Student: The target is archaeal prefoldin subunit beta: MNDMSQEMQGKIMQFQQIQQQVQTIAQQKYQIDMQVTEIEKTLEELSKLKKGADIYKSVGTILVKNNDKDGLMKELEEKKETLGIRIKTLTNQEKTLREMHQNLQKELTEAFQKEKA

The starting minibinder, 92 residues long, is: SSFRERAKLLASFIETTEQNVRQVNIDEKVAKEFLEFFNSIEKQVNKLIEEPGPDSADKLSDLFKEFLDAYNRFQEELRKARLRRAAARAAA

Computed backbone of the complex, before any changes:
């Protein structure tokens, strides 16, 4: 196997690895979007509660009474903000990986064409 | 020189992709269609290795482009299937 064939094999491996990473990021973003949606629904339901309404929070396998509606809503807003930062980070990583994927595709296409000369 | 080596690399890339199609959880009819298409391209690549001619490099390049197009379509179908499955579990 000559050096050009080893380089081409390496590019194919990188192409496949990057595709897997892009797929993983897409799944991670979907999972975070689902968490944000759940938080938004919870915040909406909390905003409908009367003062003094009983609120129970799931902690592992048990329910713990929590009467601090405003504190709970603040906690959920902060979690939503943190998840939004994670989505932005994943989106930037995906953009970089997609650019690398496109460049590798171009290089591989050119490598398969160069033998014509 | 390197035509045979490049053709064998493409055949290996297609074979690895076929293995991936068999391992993932997607609609059986969709998977079968991709496998038949990838296998068809693989056979054409193998024929170029066995019977090389003056236009074999051009044909290999065309087969690579055809394979990459199908590979990208398979990856998109896999992404959609995984998201649909996740959405269905959330709704249940």
């Amino acid at each position: 196997m000559n050096d050009m064939s080893q380089e081409m094999q390496g590019k194919i491996m990188q192409f496949q690895q990057i595709q897997q990473q892009v797929q993983t990021i897409a799944q991670q973003k979907y999972q975070i979007d689902m968490q944000v949606t759940e938080i938004e629904k919870t915040l909406e339901e909390l905003s409908k509660l009367k003062k003094g309404a009983d609120i129970y929070k799931s902690v592992g396998t048990i329910l713990v009474k929590n009467n601090d509606k405003d504190g709970l809503m603040k906690e959920l807003e902060e979690k939503k903000e943190t998840l939004g930062i994670r989505i932005k980070t994943l989106t930037n990583q995906e953009k970089t990986l997609r650019e690398m994927h496109q460049n590798l595709q171009k290089e591989l296409t050119e490598a398969f064409q160069k033998e014509k000369a | 020189s390197s035509f045979r080596e490049r053709a064998k690399l493409l055949a290996s890339f297609i074979e690895t992709t076929e293995q991936n199609v068999r391992q993932v959880n997607i609609d059986e009819k969709v998977a079968k269609e991709f496998l038949e298409f990838f296998n068809s391209i693989e056979k054409q690549v193998n024929k170029l290795i066995e019977e090389p001619g003056p236009d074999s490099a051009d044909k290999l390049s065309d087969l690579f482009k055809e394979f990459l197009d199908a590979y990208n379509r398979f990856q998109e179908e896999l992404r959609k299937a995984r998201l649909r499955r996740a959405a269905a579990r959330a709704a249940a």

Where do they meet?

Tutor: Along the target's helices. Binder helix 1 lies against target M8, I12, F15 and F112, while helix 3 runs from target F112 past F15, Q19 and Q23 to Y30. All structures and binding outcomes here are computed, not measured. Each mutant is made from the best design so far, the template, and compared with it.

Student: I can only afford improvements. Does L68→Y qualify? That helix 3 leucine rests on target F15 and Q105.

Tutor: It doesn't; predicted binding goes down. Tyrosine keeps both partners and adds target H101, but helix 1 loses packing against target S5 and M8. The large ring may shift how the binder sits.

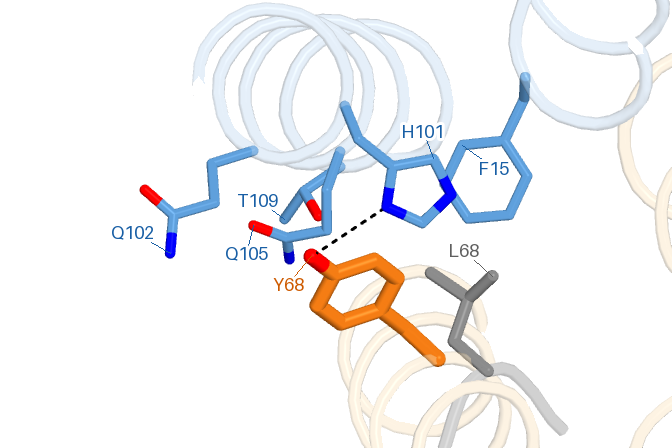
L68→Y near target F15, H101 and Q105, with the old side chain gray, the new one orange and target residues blue. In every panel, a dashed line is a polar contact in that particular model; a bond that most other predictions lack is treated as absent in the text.

Student: Which way does affinity move with Y71→R/N72→F/Q75→L? In helix 3, Y71 touches target F15 and Q19, N72 grazes that area, and Q75 touches target Q19 and hydrogen-bonds to Q23.

Tutor: Downward, by prediction. R71 hydrogen-bonds to target Q19 but leaves F15, F72 makes little contact, and L75 packs without hydrogen bonds. Losing the ring or the polar pairing could be responsible.

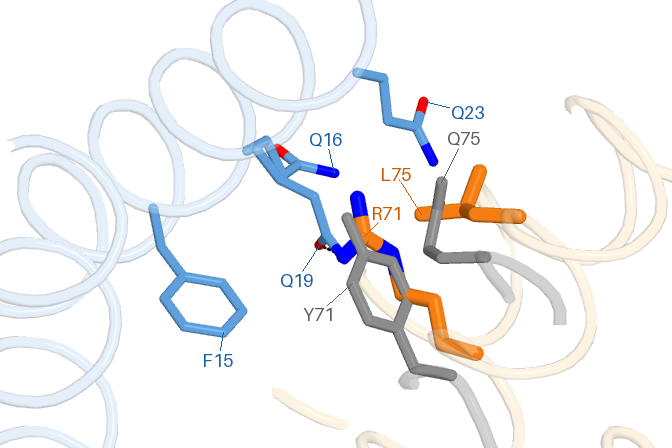
Y71→R/Q75→L near target F15, Q19 and Q23.

Student: Is binding lower or higher after F13→Y/T16→S/R79→L? In helix 1, F13 nestles against target I12, F15 and Q16, and T16 brushes Q16. In helix 3, R79 skims target Q23 and A26.

Tutor: Far lower, as modelled. Y13 keeps only target I12, S16 has no stable partner, and L79 meets target A26 and Q27. The added hydroxyl may disturb a snug nonpolar fit, though this mutant cannot isolate it.

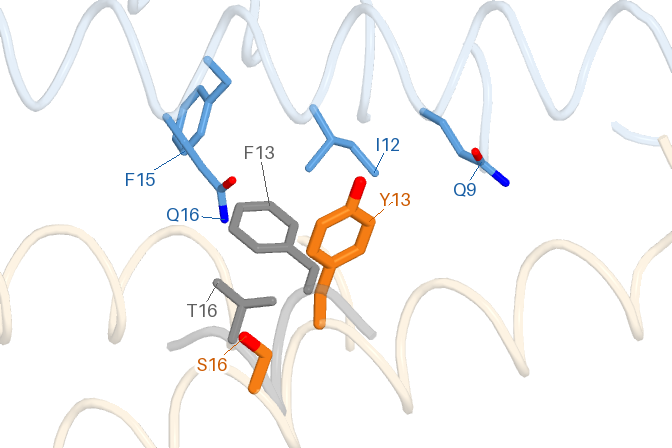
F13→Y/T16→S near target I12, F15 and Q16.

Student: Predict the consequence of L68→M, again replacing the leucine on target F15 and Q105.

Tutor: No real change in engagement is expected. Methionine touches the same pair, and is presumably flexible and nonpolar enough to fill leucine's space.

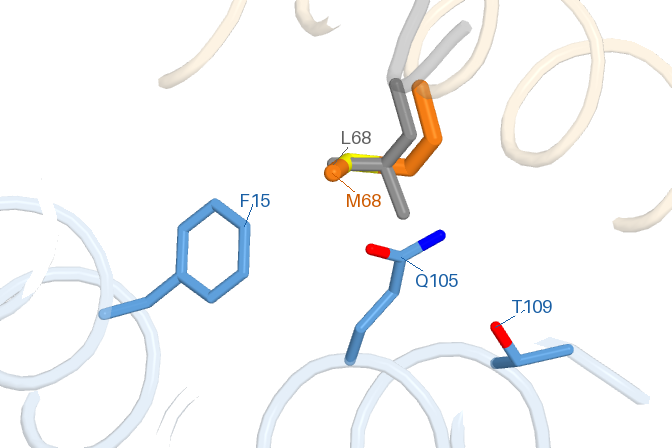
L68→M near target F15 and Q105.

Student: What happens with Y71→F/Q75→L/A90→R? Y71 and Q75 cover target F15, Q19 and Q23, while A90, late in helix 3, just reaches target M34.

Tutor: Predicted binding deteriorates sharply. No reliable bound arrangement emerges, so contacts cannot explain it. Both mutants containing Q75→L fare worse, which hints that its hydrogen bonding matters, but each includes other edits.

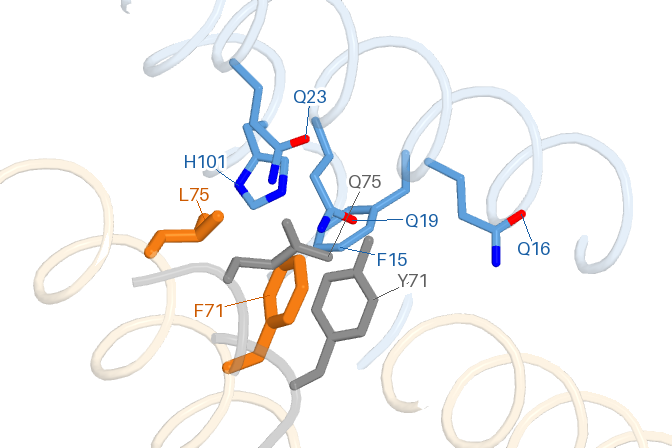
Y71→F/Q75→L near target F15, Q19 and Q23.

Student: Does S2→G/R6→K/A57→M retain less affinity than the template? In helix 1, S2 hydrogen-bonds to target E115, and R6 forms a salt bridge with it while touching target M8 and F112. A57, in helix 3, grazes F112.

Tutor: No, its computed affinity is about the same. The links to target E115 go, but K6 keeps M8 and F112 and bonds to the target's A111 backbone, while M57 meets target F112 and K114. Gains may offset losses.

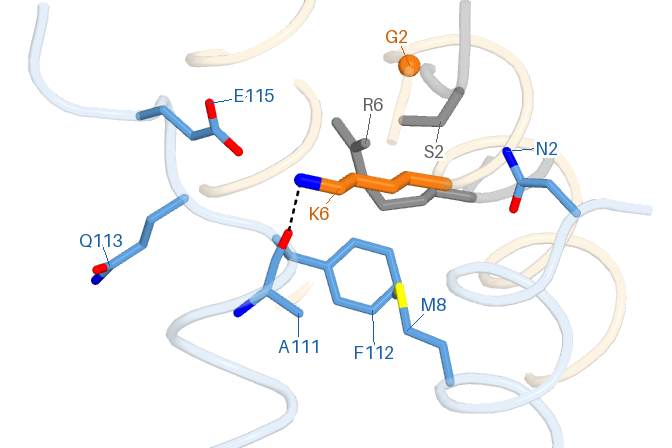
S2→G/R6→K near target M8, A111, F112 and E115.

Student: Does R82→N earn a place in my budget? This helix 3 arginine only skirts target Q23 and Q27.

Tutor: It doesn't; predicted binding is flat. Asparagine hardly reaches target Q27, so one marginal contact seems to replace another.

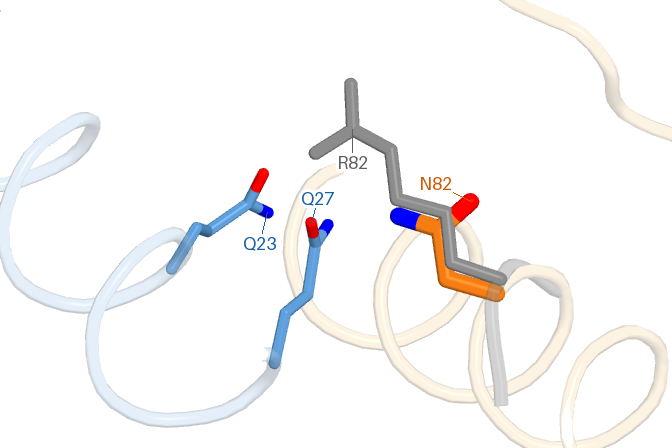
R82→N near target Q23 and Q27.

Student: Where does affinity move with F3→H, at a helix 1 ring that brushes target E115?

Tutor: Essentially nowhere, in the prediction. Histidine finds no lasting partner, suggesting this position contributes little to the interface.

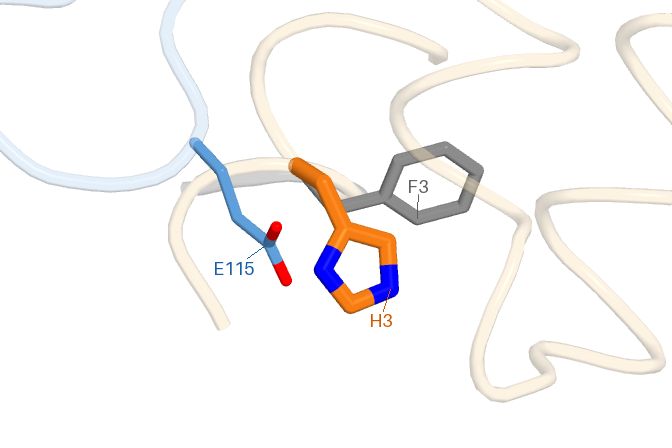
F3→H near target E115.

Student: Is binding lower or higher after R6→K/S61→A/L68→I? R6 contacts target M8, F112 and E115. In helix 3, S61 touches target Q113, and L68 target F15 and Q105.

Tutor: Higher, by prediction, and this becomes the template. K6 trades the salt bridge for hydrogen bonds to the target backbone at A111 and K114. A61 and I68 keep the same partners, while binder R79 settles on target A26 and binder E5 leaves target S5. A subtly better fit is plausible, but no single edit can take the credit.

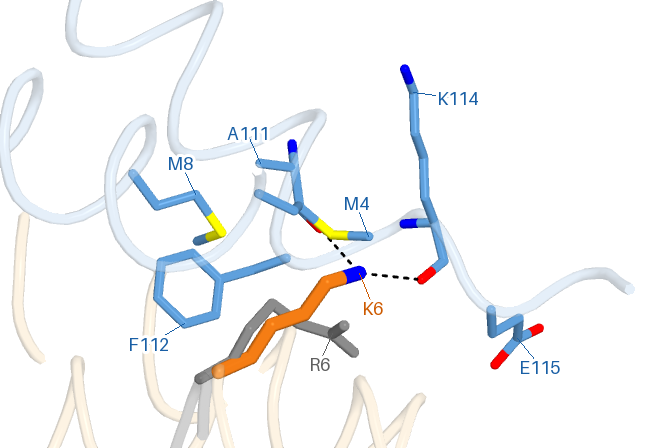
R6→K near target A111, F112, K114 and E115.

Student: What do you predict for R79→L alone, now that the arginine lies on target A26?

Tutor: Stronger engagement is expected, so the edit joins the template. Leucine covers target Q23 and A26, and binder R82 and L83 close on target Q27. A compact nonpolar chain probably suits the alanine's methyl group better than a long charged one. The same edit appears in the much poorer mutant with F13→Y, so a combination can conceal a useful change.

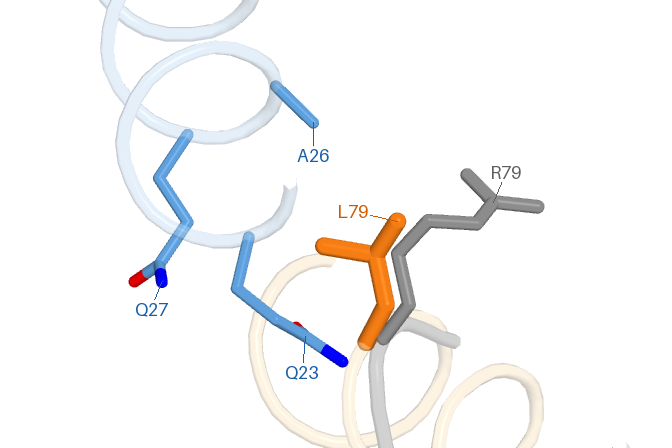
R79→L near target Q23, A26 and Q27.

Student: What happens when the binder carries F64→W? This helix 3 ring sits against target L108, T109 and F112.

Tutor: Modelled binding stays level. Tryptophan keeps those partners and hydrogen-bonds to T109, a bond that may only repay the cost of displacing water.

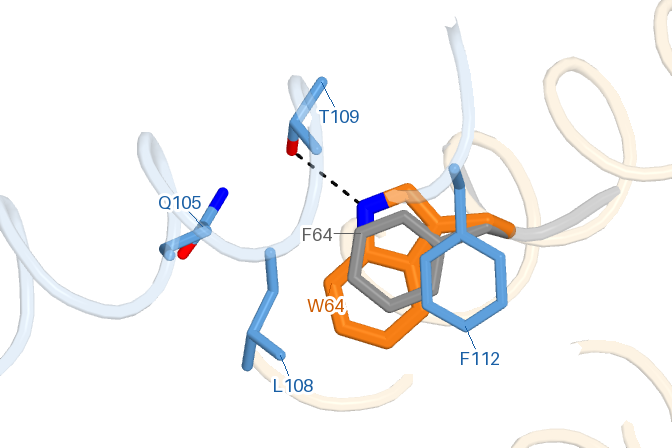
F64→W near target L108, T109 and F112.

Student: Does A86→E retain less affinity than the template? That helix 3 alanine leans on target Y30.

Tutor: No, it is predicted to retain about as much. Glutamate stays on target Y30 and hydrogen-bonds to Q31, where water probably competes for both partners.

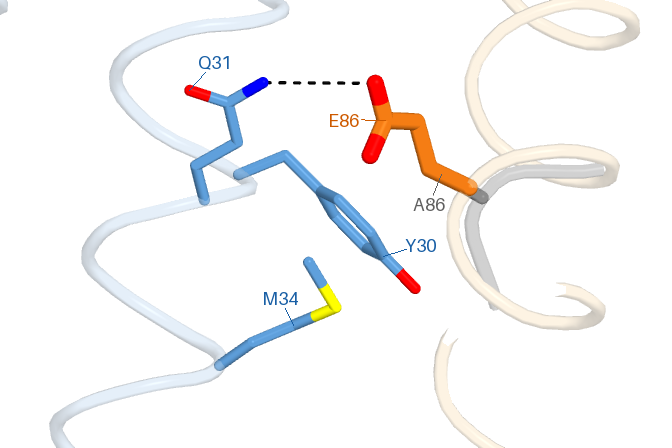
A86→E near target Y30 and Q31.

Student: Is L78→N worth paying for? The leucine, in helix 3, scarcely meets target Q23.

Tutor: It isn't; computed binding is flat. Binder N78 and R82 both hydrogen-bond to target Q23, but R82 comes off target Q27, perhaps an even trade.

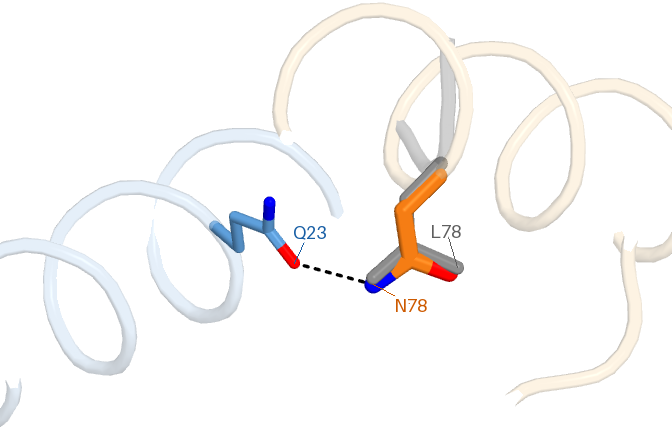
L78→N near target Q23.

Student: Which direction does affinity take with E5→K/F13→Y/F64→H? In the template, helix 1's E5 hydrogen-bonds to target N2 and S5. F13 contacts target I12, F15 and Q16, and F64 target L108, T109 and F112.

Tutor: Steeply downward, by prediction, with no dependable placement of the binder from which to read contacts. Making two interface rings more polar is a plausible cause, though the charge reversal could contribute.

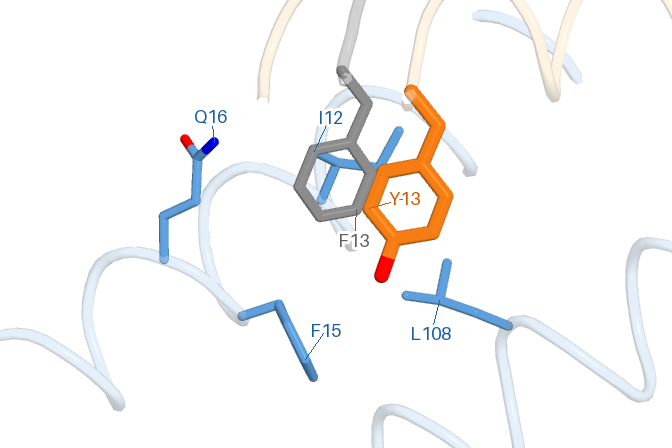
F13→Y near target I12, F15 and Q16.

Student: Is binding lower or higher after D69→H? This helix 3 aspartate grazes target Q105.

Tutor: Neither; it is modelled as essentially the same. Histidine makes no persistent contact, and there is probably little to lose here.

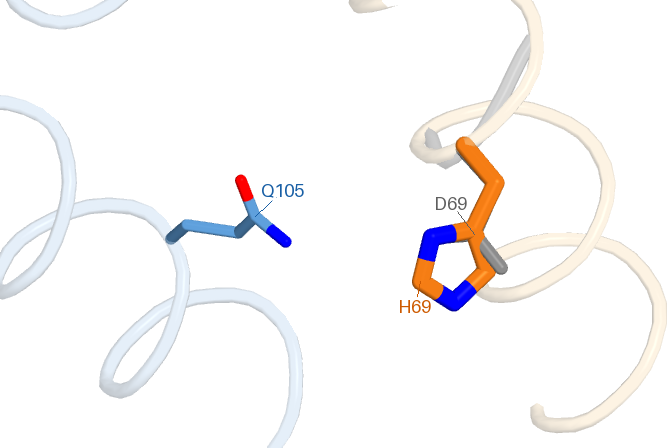
D69→H near target Q105.

Student: Predict the effect of D69→E, which lengthens that aspartate beside target Q105 but keeps its charge.

Tutor: Engagement is expected to stay about unchanged. Glutamate also finds no stable partner, so neither charge nor reach seems important here.

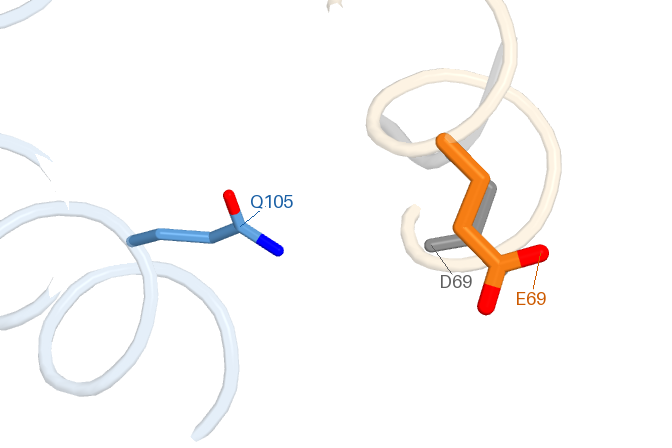
D69→E near target Q105.

Student: What happens to binding with F13→H, replacing the ring against target I12, F15 and Q16?

Tutor: It is predicted to deteriorate greatly. Histidine keeps only target I12. Binder L9 and Y71 gain contacts nearby, but far along helix 3, contacts with target Q27, Y30 and M34 are lost. This lone edit suggests that phenylalanine's nonpolar ring helps seat the whole binder, consistent with both mutants containing F13→Y.

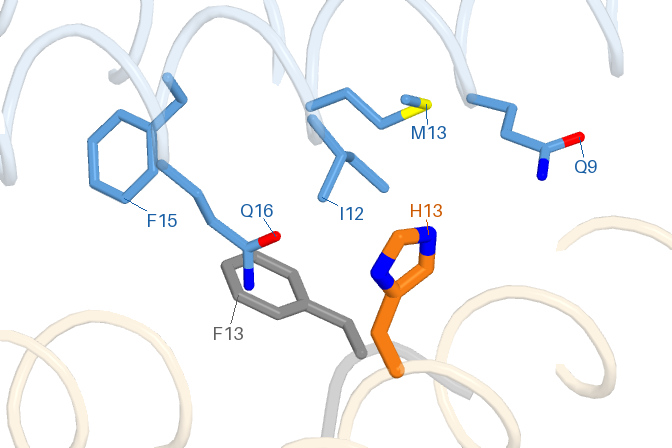
F13→H near target I12, F15 and Q16.

Student: Which design comes out best overall?

Tutor: The one carrying R6→K/S61→A/L68→I/R79→L. Its predicted binding is far better than the starting design's, and its interface is modelled with confidence. Its sequence is: SSFREKAKLLASFIETTEQNVRQVNIDEKVAKEFLEFFNSIEKQVNKLIEEPGPDSADKLADLFKEFIDAYNRFQEELLKARLRRAAARAAA

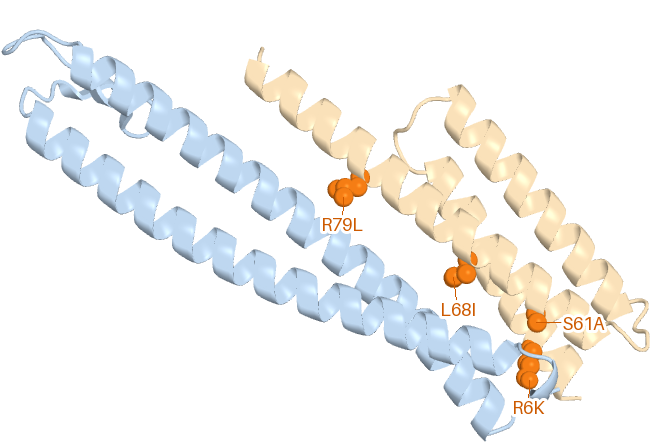
The final complex, with the target pale blue, the binder pale orange and side chains that differ from the start as orange spheres.

Student: So what does this target want from a binder?

Tutor: The predictions favor nonpolar cover for target I12, F15 and F112. The clearest preference is phenylalanine at binder position 13. Position 64 takes phenylalanine or tryptophan, and 68 suits leucine, methionine or isoleucine. Binder K6, L10 and L60 surround target F112, with A61 alongside, although K6, A61 and I68 show their benefit only as a group.

Further along, leucine is favored over arginine at binder position 79, against target Q23 and A26. Binder Y71 and Q75 seem worth keeping for ring packing and hydrogen bonding, on evidence from combined edits only. Binder L83, A86 and A90 extend the interface over target Y30 and M34.

Extra hydrogen bonds from binder positions 64, 78 and 86 bring no predicted gain, nor do the edits at the margins, at 3, 69 and 82. The predictions argue against tyrosine at 68, against replacing Y71 and Q75 together, and above all against a more polar ring at 13.